# Designing a minibinder for a Roseomonas globin

Our target is a globin domain-containing protein from Roseomonas.

Target sequence: MRLQDDDIDLVRGSFWHVSRMGPETAAIFHDRLFEIAPQTRVMFPTDLTEQGTKLMSMLGSIVARLHDHEVLFPMVADLARRHVAYGAQPAHYEAVGAALMAALSRTLGERFTPDVESAWRNAYDALARTMIEAAWPPEQPAS

Starting binder sequence: DEELEKAFEALQEGPVDTYSDEKLEELADKLEAFIEDYEANADDDDDDDDDKELIYFQASYVYSQLKKKLRRRRRR

This is the structural model for those sequences.
């Protein structure tokens, strides 16, 4: 899958504003994630300050490289494999996506137009698919 | 950091642009130097890069917008 240039522009432009509101965005993300998927709470420490910073850094790394899929996809694949040790499961990616969209919507307000939302959804769906396949690759089929 | 804030101000000024083409180009050149230096040294900093990665995104974005603004001005 490949992101369109317009999608990349929309994600980068909206993330500029989000990047300046990192702690707020991260807080909304975590609150929403734990509302949607309470079972994920045990995967996180009590104090979320460091996790919020890591979330924003990870988003920054991804968004900065959206134009370079040859760098981007191996990077997110490695990230996904590391999260398996924390207990991550494929179903968690749906909750994470929903929490991310909620955090973006709240942080961006009127800037979170349907075009911006679609661009983020397209980007997230592509990356999530890659991450899931990397972390839980299909088994060899039986002959 | 300081150059990133100047470049952002050049983009975020209200309806009236206060920066000349020469100033915008100067800011763009400084951002480009930062970006190239960051990319050349990315593997050297294996430790915590949390703040640096977000700043790298910000510099890359502002740089691209400054270049777009300069192209728009020069077409006119």
């Amino acid at each position: 899958m490949r992101l369109q240039d317009d999608d990349i522009d929309l994600v980068r432009g909206s993330f500029w504003h989000v990047s300046r509101m990192g702690p707020e965005t991260a807080a909304i993300f975590h609150d929403r994630l734990f509302e949607i998927a309470p079972q994920t709470r045990v995967m996180f420490p009590t104090d979320l300050t460091e996790q919020g910073t890591k979330l924003m850094s990870m988003l920054g790394s991804i968004v900065a490289r959206l134009h370079d899929h040859e760098v981007l996809f191996p990077m997110v694949a490695d990230l996904a494999r590391r999260h398996v040790a924390y207990g991550a499961q494929p179903a968690h990616y749906e909750a994470v996506g929903a929490a991310l969209m909620a955090a973006l919507s709240r942080t961006l307000g009127e800037r979170f137009t349907p075009d911006v939302e679609s661009a983020w959804r397209n980007a997230y769906d592509a990356l999530a698919r890659t991450m899931i396949e990397a972390a839980w690759p299909p088994e060899q089929p039986a002959s | 950091d300081e150059e990133l804030e100047k470049a952002f101000e050049a983009l975020q000024e209200g309806p009236v642009d206060t920066y000349s083409d020469e100033k915008l180009e100067e800011l763009a050149d400084k951002l480009e130097a930062f970006i190239e230096d960051y990319e050349a040294n990315a593997d050297d900093d294996d430790d915590d890069d949390d703040d640096k990665e977000l700043i790298y995104f910000q510099a890359s974005y502002v740089y691209s917008q400054l270049k777009k603004k300069l192209r728009r001005r020069r077409r006119r």

Every structure and binding outcome here comes from a prediction model and is not a measurement.

## 1. L54->F

We begin with L54->F, in the binder's third helix, and the predicted effect is negative. The leucine rests against target F15 and S19, whereas with phenylalanine the model cannot place the binder reliably. Both side chains are hydrophobic, so the trouble may be fitting a larger, rigid ring into this space. The starting design remains the incumbent, our best so far.

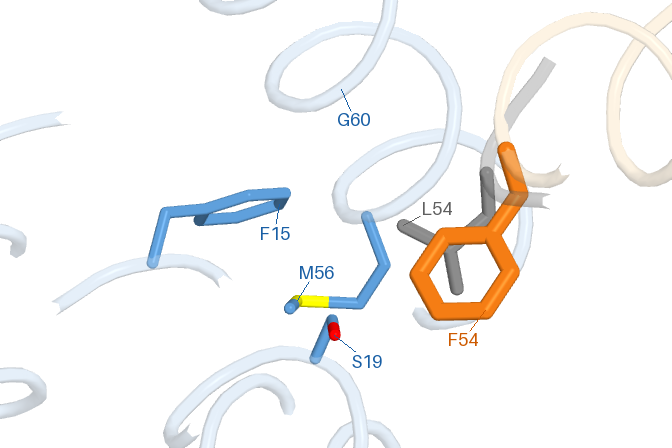
L54->F near target F15, S19, M56 and G60, with the old side chain gray, the new one orange and target residues blue. The close-ups each come from a single predicted structure, whose polar contacts are dashed; the text goes by what most predictions agree on, which may be fewer bonds.

## 2. E53->D + F57->L + Q58->L

With E53->D + F57->L + Q58->L, all in helix 3, the binder is far less likely to bind, by the model. Originally, E53 hydrogen-bonds to target S61 and forms a salt bridge with R65. Binder F57 nestles among target R12, F15, W16, S19, G60, V63 and A64, while binder Q58 touches target W16 and hydrogen-bonds to S19. The candidate has no dependable pose, and we cannot yet divide the blame. We keep the incumbent.

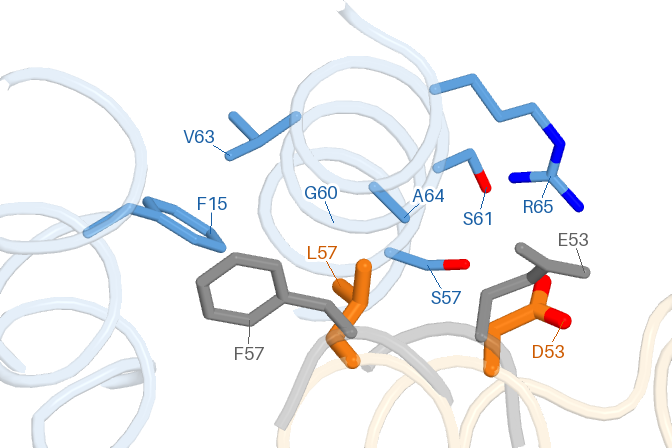
F57->L and E53->D laid onto the earlier pose, near target F15, S57, G60, S61, V63, A64 and R65.

## 3. F8->K + D50->Y + Y56->F

Next comes F8->K + D50->Y + Y56->F, a combination predicted to be harmless, though no improvement. In helix 1, lysine gives up the contact F8 makes with target W16. In the binder's loop, tyrosine stays against target T53 and S57 and reaches K54, but the aspartate's backbone hydrogen bond to S57 disappears. In helix 3, F56 covers target A64 and R65 just as Y56 does, suggesting the hydroxyl is dispensable. Gains and losses could be cancelling, and none of these mutations goes forward.

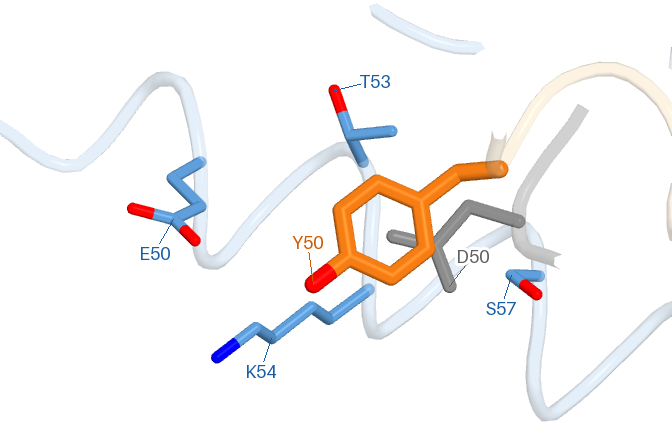
D50->Y beside target E50, T53, K54 and S57.

## 4. F57->L

Now take F57->L alone: the modelled interaction gets much weaker. The binder's phenylalanine occupies a pocket lined by target F15, W16, G60, V63 and A64, and the leucine version finds no trustworthy placement. Presumably a smaller, branched side chain cannot fill the space as a flat ring does. This mutation could by itself account for the second candidate's result. F57 stays.

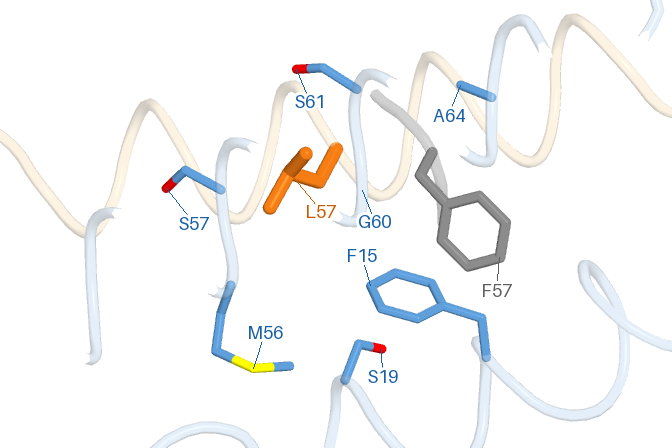
F57->L among target F15, S19, M56, S57, G60, S61 and A64.

## 5. E53->P

E53->P ranks far worse than the incumbent. Proline can reproduce neither the glutamate's hydrogen bond to target S61 nor its salt bridge with R65, and the binder's position becomes uncertain. Proline also constrains the backbone and lacks an amide hydrogen, so it may disturb helix 3 as well. We retain the glutamate.

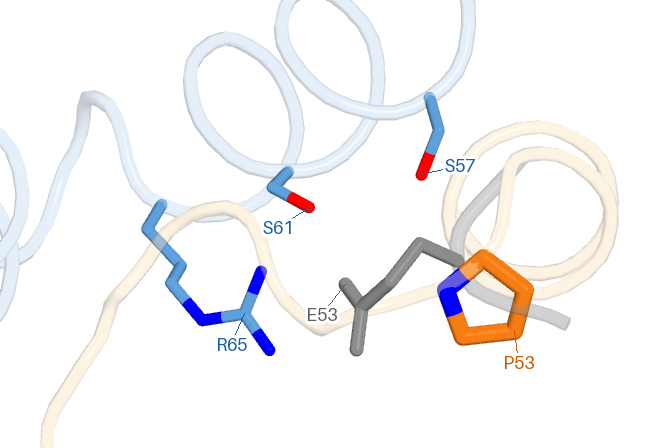
E53->P laid onto the earlier pose, beside target S57, S61 and R65.

## 6. Q58->A

For Q58->A, the predicted effect is negative. The binder's glutamine does two jobs, lying along target W16 and hydrogen-bonding to S19. With alanine, the model no longer settles on a pose. Alanine suits a helix well, so the missing reach and polar tip are the likelier explanation. The incumbent stands.

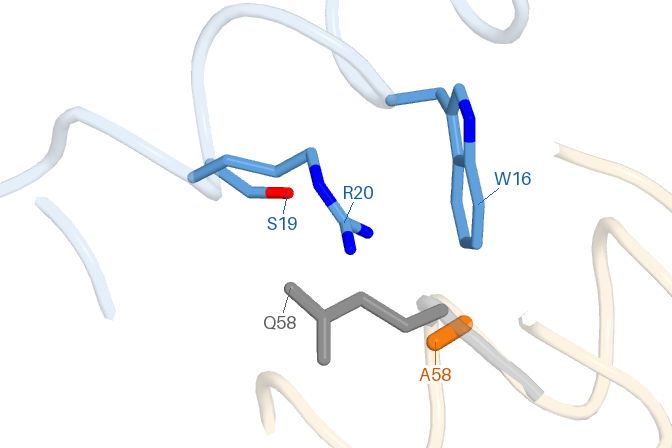
Q58->A near target W16, S19 and R20.

## 7. Y56->L

Y56->L is predicted to be harmful. The binder's tyrosine lies over target A64 and R65, and the leucine candidate cannot be docked with confidence. Remember that phenylalanine preserves those contacts in the third candidate. Together, these results suggest that the ring matters, perhaps as a flat surface for the arginine to lie against. We keep Y56.

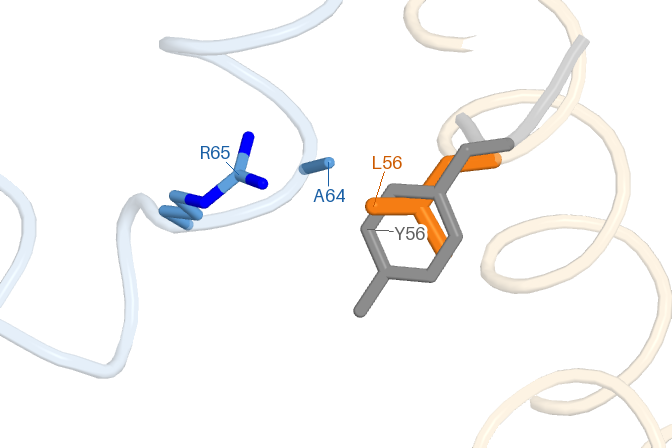
Y56->L beside target A64 and R65.

## 8. Q12->E

Over in helix 1, Q12->E makes the binder far more likely to bind, by the model. The glutamine has no lasting contact with the target. Glutamate, nearly the same shape but negatively charged, lies against target R20 and forms a salt bridge with it. Binder L11 also comes into contact with target W16, so the charge pair may be drawing this helix into place. This candidate becomes the incumbent.

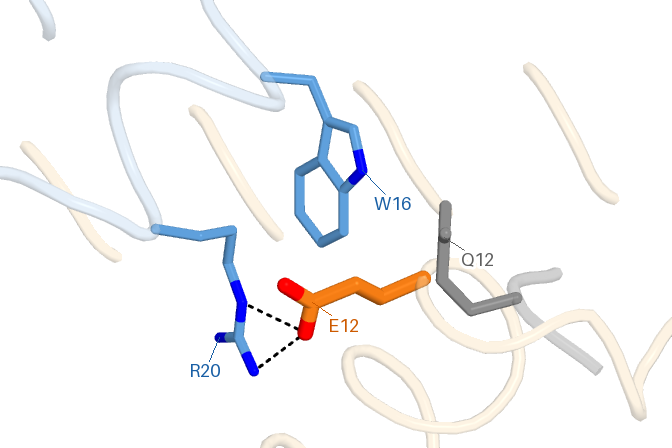
Q12->E near target W16 and R20, with the old binder laid onto the new pose.

## 9. S60->T

With S60->T, in helix 3, the modelled interaction gets stronger. The binder's serine only grazes target R12, while threonine hydrogen-bonds to it, including through the backbone. Threonine keeps the hydroxyl and adds a methyl group, which may hold the side chain in a more useful orientation. We carry T60 forward alongside E12.

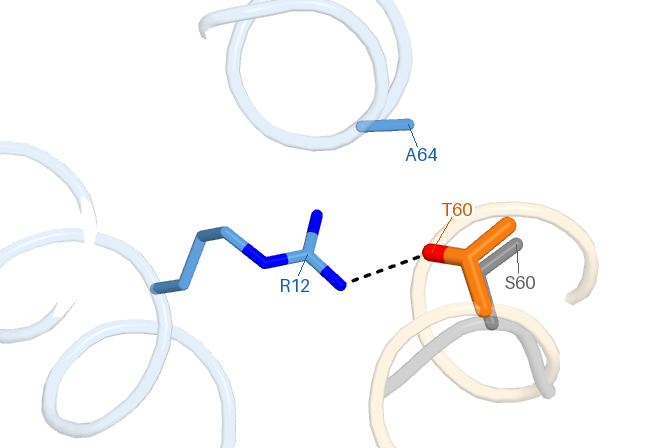
S60->T beside target R12 and A64.

## 10. E12->D + D50->Y + Y56->W

The combination E12->D + D50->Y + Y56->W ranks far worse. Binder D12 keeps the salt bridge to target R20 but leans on W16 instead of lying along the arginine. Binder Y50 retains the backbone hydrogen bond to target S57, now touches E50, T53 and K54, and hydrogen-bonds to K54. Binder W56 still covers target A64 and R65.

So far that sounds acceptable, but look elsewhere: binder F57 and T60 both lose their hold on target R12. That loss may explain the result, though we cannot assign it to one mutation. The incumbent is unchanged.

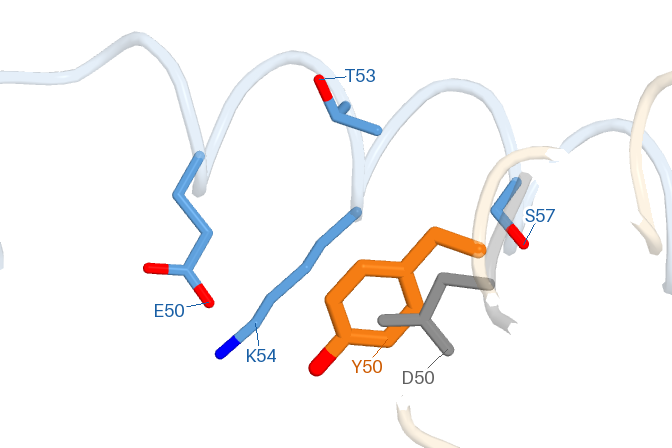
D50->Y near target E50, T53, K54 and S57.

## 11. F57->L

We return to F57->L, now with E12 and T60 present, and the predicted effect is strongly negative. The incumbent's ring still sits in the pocket around target F15, W16 and V63, and leucine again leaves the pose unresolved. Evidently the added polar contacts cannot compensate, so the phenylalanine remains.

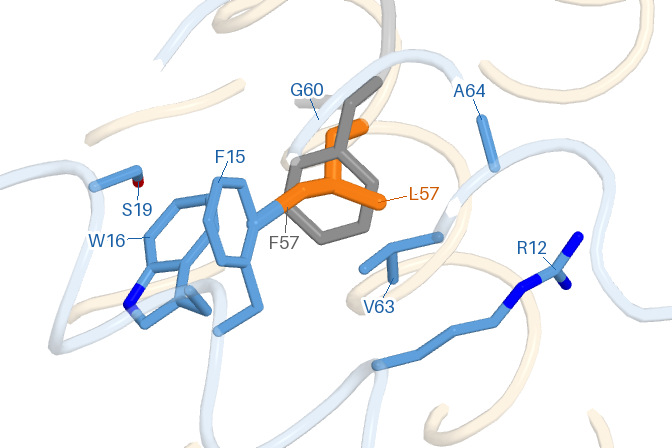
F57->L among target R12, F15, W16, S19, G60, V63 and A64.

## 12. Q58->V

Q58->V leaves the binder much less likely to bind, by the model. In the incumbent, the glutamine rests on target W16 and hydrogen-bonds to both the side chain and backbone of S19. The valine candidate has no reliable pose. Like alanine, valine is short and nonpolar, and its branching near the backbone is also less comfortable in a helix. We hold on to Q58.

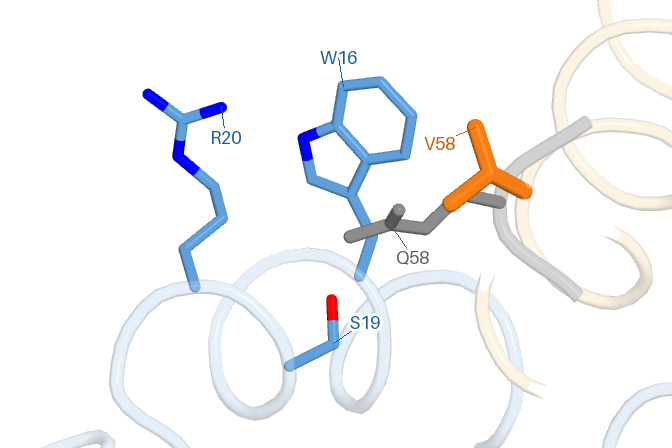
Q58->V near target W16, S19 and R20.

## 13. A7->I

A7->I, in helix 1, is predicted to be helpful. Neither alanine nor isoleucine makes a persistent contact with the target, so the interface does not explain the gain. The larger side chain might improve packing within the binder, but that is conjecture. I7 joins the incumbent.

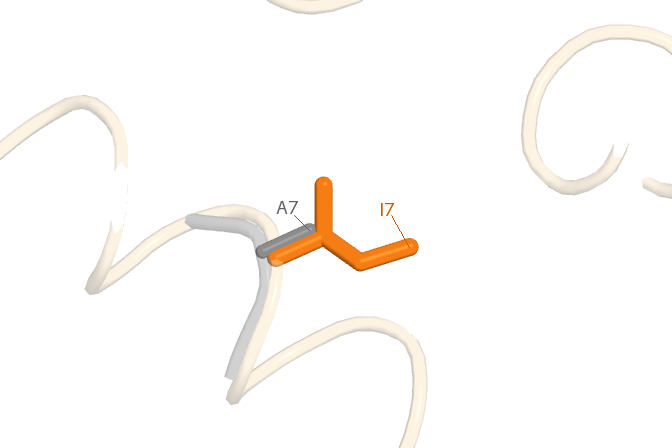
A7->I, with no target residue close enough to be drawn.

## 14. E53->P

On this updated binder, E53->P makes the modelled interaction much weaker. The glutamate lies against target S57 and S61 and pairs with R65, whereas proline merely brushes S57. The binder shifts: its Y56 leaves target A64 and R65, and its F57 leaves target R12. New contacts appear, from binder E12 to target W16, binder L54 to target S57 and binder F57 to target S61, but they apparently do not make up the loss. We discard the candidate.

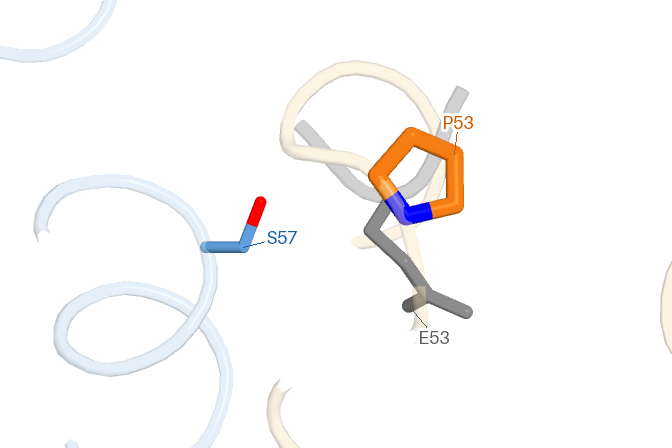
E53->P beside target S57, with the old binder laid onto the new pose.

## 15. E9->D + L11->F + D48->Y

For E9->D + L11->F + D48->Y, the predicted effect is positive. In helix 1, D9 forms a salt bridge with target R20, which E9 scarcely touches, and F11 takes over the leucine's contact with target W16. In the loop, D48 has no stable partner, but Y48 reaches target M75, L79 and R82 and makes a backbone hydrogen bond to S61. Neighboring binder D49 also gains contact with target K54.

The tyrosine's new, partly hydrophobic patch is an attractive explanation, but no candidate separates these mutations. All three enter the incumbent.

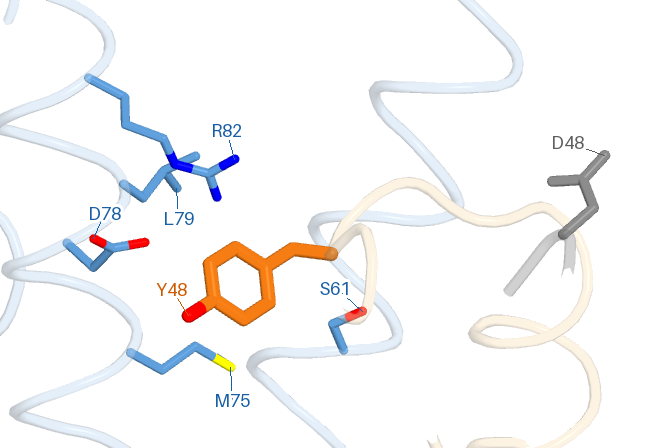
D48->Y near target S61, M75, D78, L79 and R82, with the old binder laid onto the new pose.

## 16. E53->P

With Y48 now nearby, E53->P ranks far worse. The glutamate's links to target S61 and R65 vanish, leaving only a glancing contact with S57, and the pose moves. Binder Y48 loses its backbone hydrogen bond to target S61, and binder D49 trades target K54 for R65. Binder F8 gains target R20, while binder E12 moves its packing from R20 to W16. Again, lost polar bonds and a constrained backbone could both contribute. The incumbent stays.

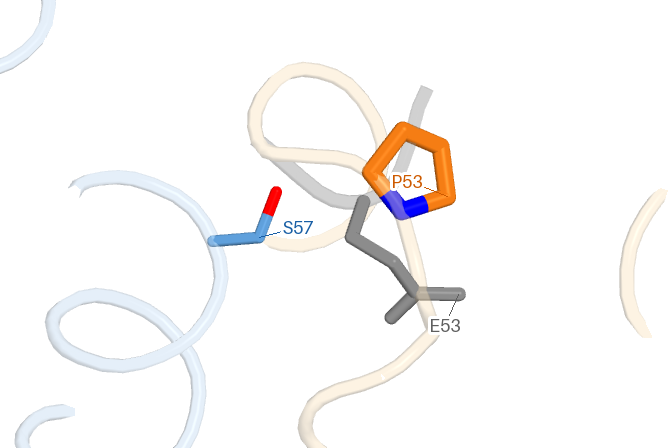
E53->P next to target S57, with the old binder laid onto the new pose.

## The resulting design

The best design overall carries A7->I + E9->D + L11->F + Q12->E + D48->Y + S60->T. It ranks far better than the start, and its predicted interface is confident.

Final binder sequence: DEELEKIFDAFEEGPVDTYSDEKLEELADKLEAFIEDYEANADDDDDYDDDKELIYFQATYVYSQLKKKLRRRRRR

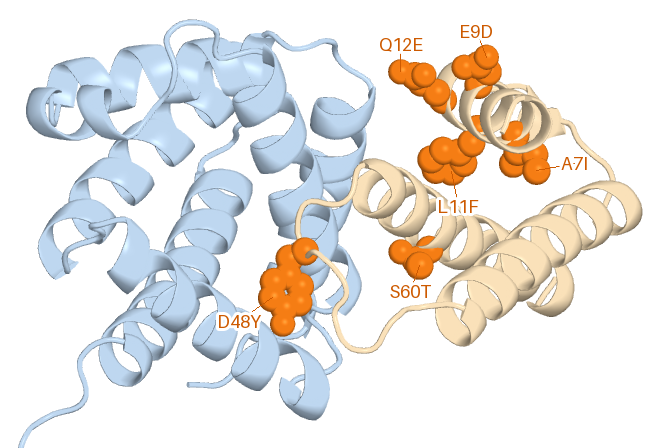
The whole final complex, with the target pale blue, the binder pale orange and side chains that differ from the start as orange spheres.

## What this target wants

The predictions favor an interface built on binder helix 3. Keep phenylalanine at 57 for the pocket around target F15, W16 and V63, leucine at 54 beside target F15, and a tyrosine or perhaps phenylalanine at 56 over target A64 and R65. Around them, the favored polar residues are glutamate at 53 for target S61 and R65, glutamine at 58 for target S19, and threonine at 60 for target R12.

On helix 1, the model favors negative charge facing target R20. Binder E12 has the clearest support, and E5 and D9 also form salt bridges there. Target W16 is surrounded by binder F8, F11, Y61 and V62, although none is tested alone. Tyrosine at binder position 48 extends the interface to target M75, L79 and R82, with its benefit seen only in combination. Isoleucine at 7 is favored without a steady target contact.

The predictions argue against leucine at binder positions 56 or 57, phenylalanine at 54, short nonpolar side chains at 58, and proline at 53. Here, the favored route is to preserve that core and add complementary contacts around its edges.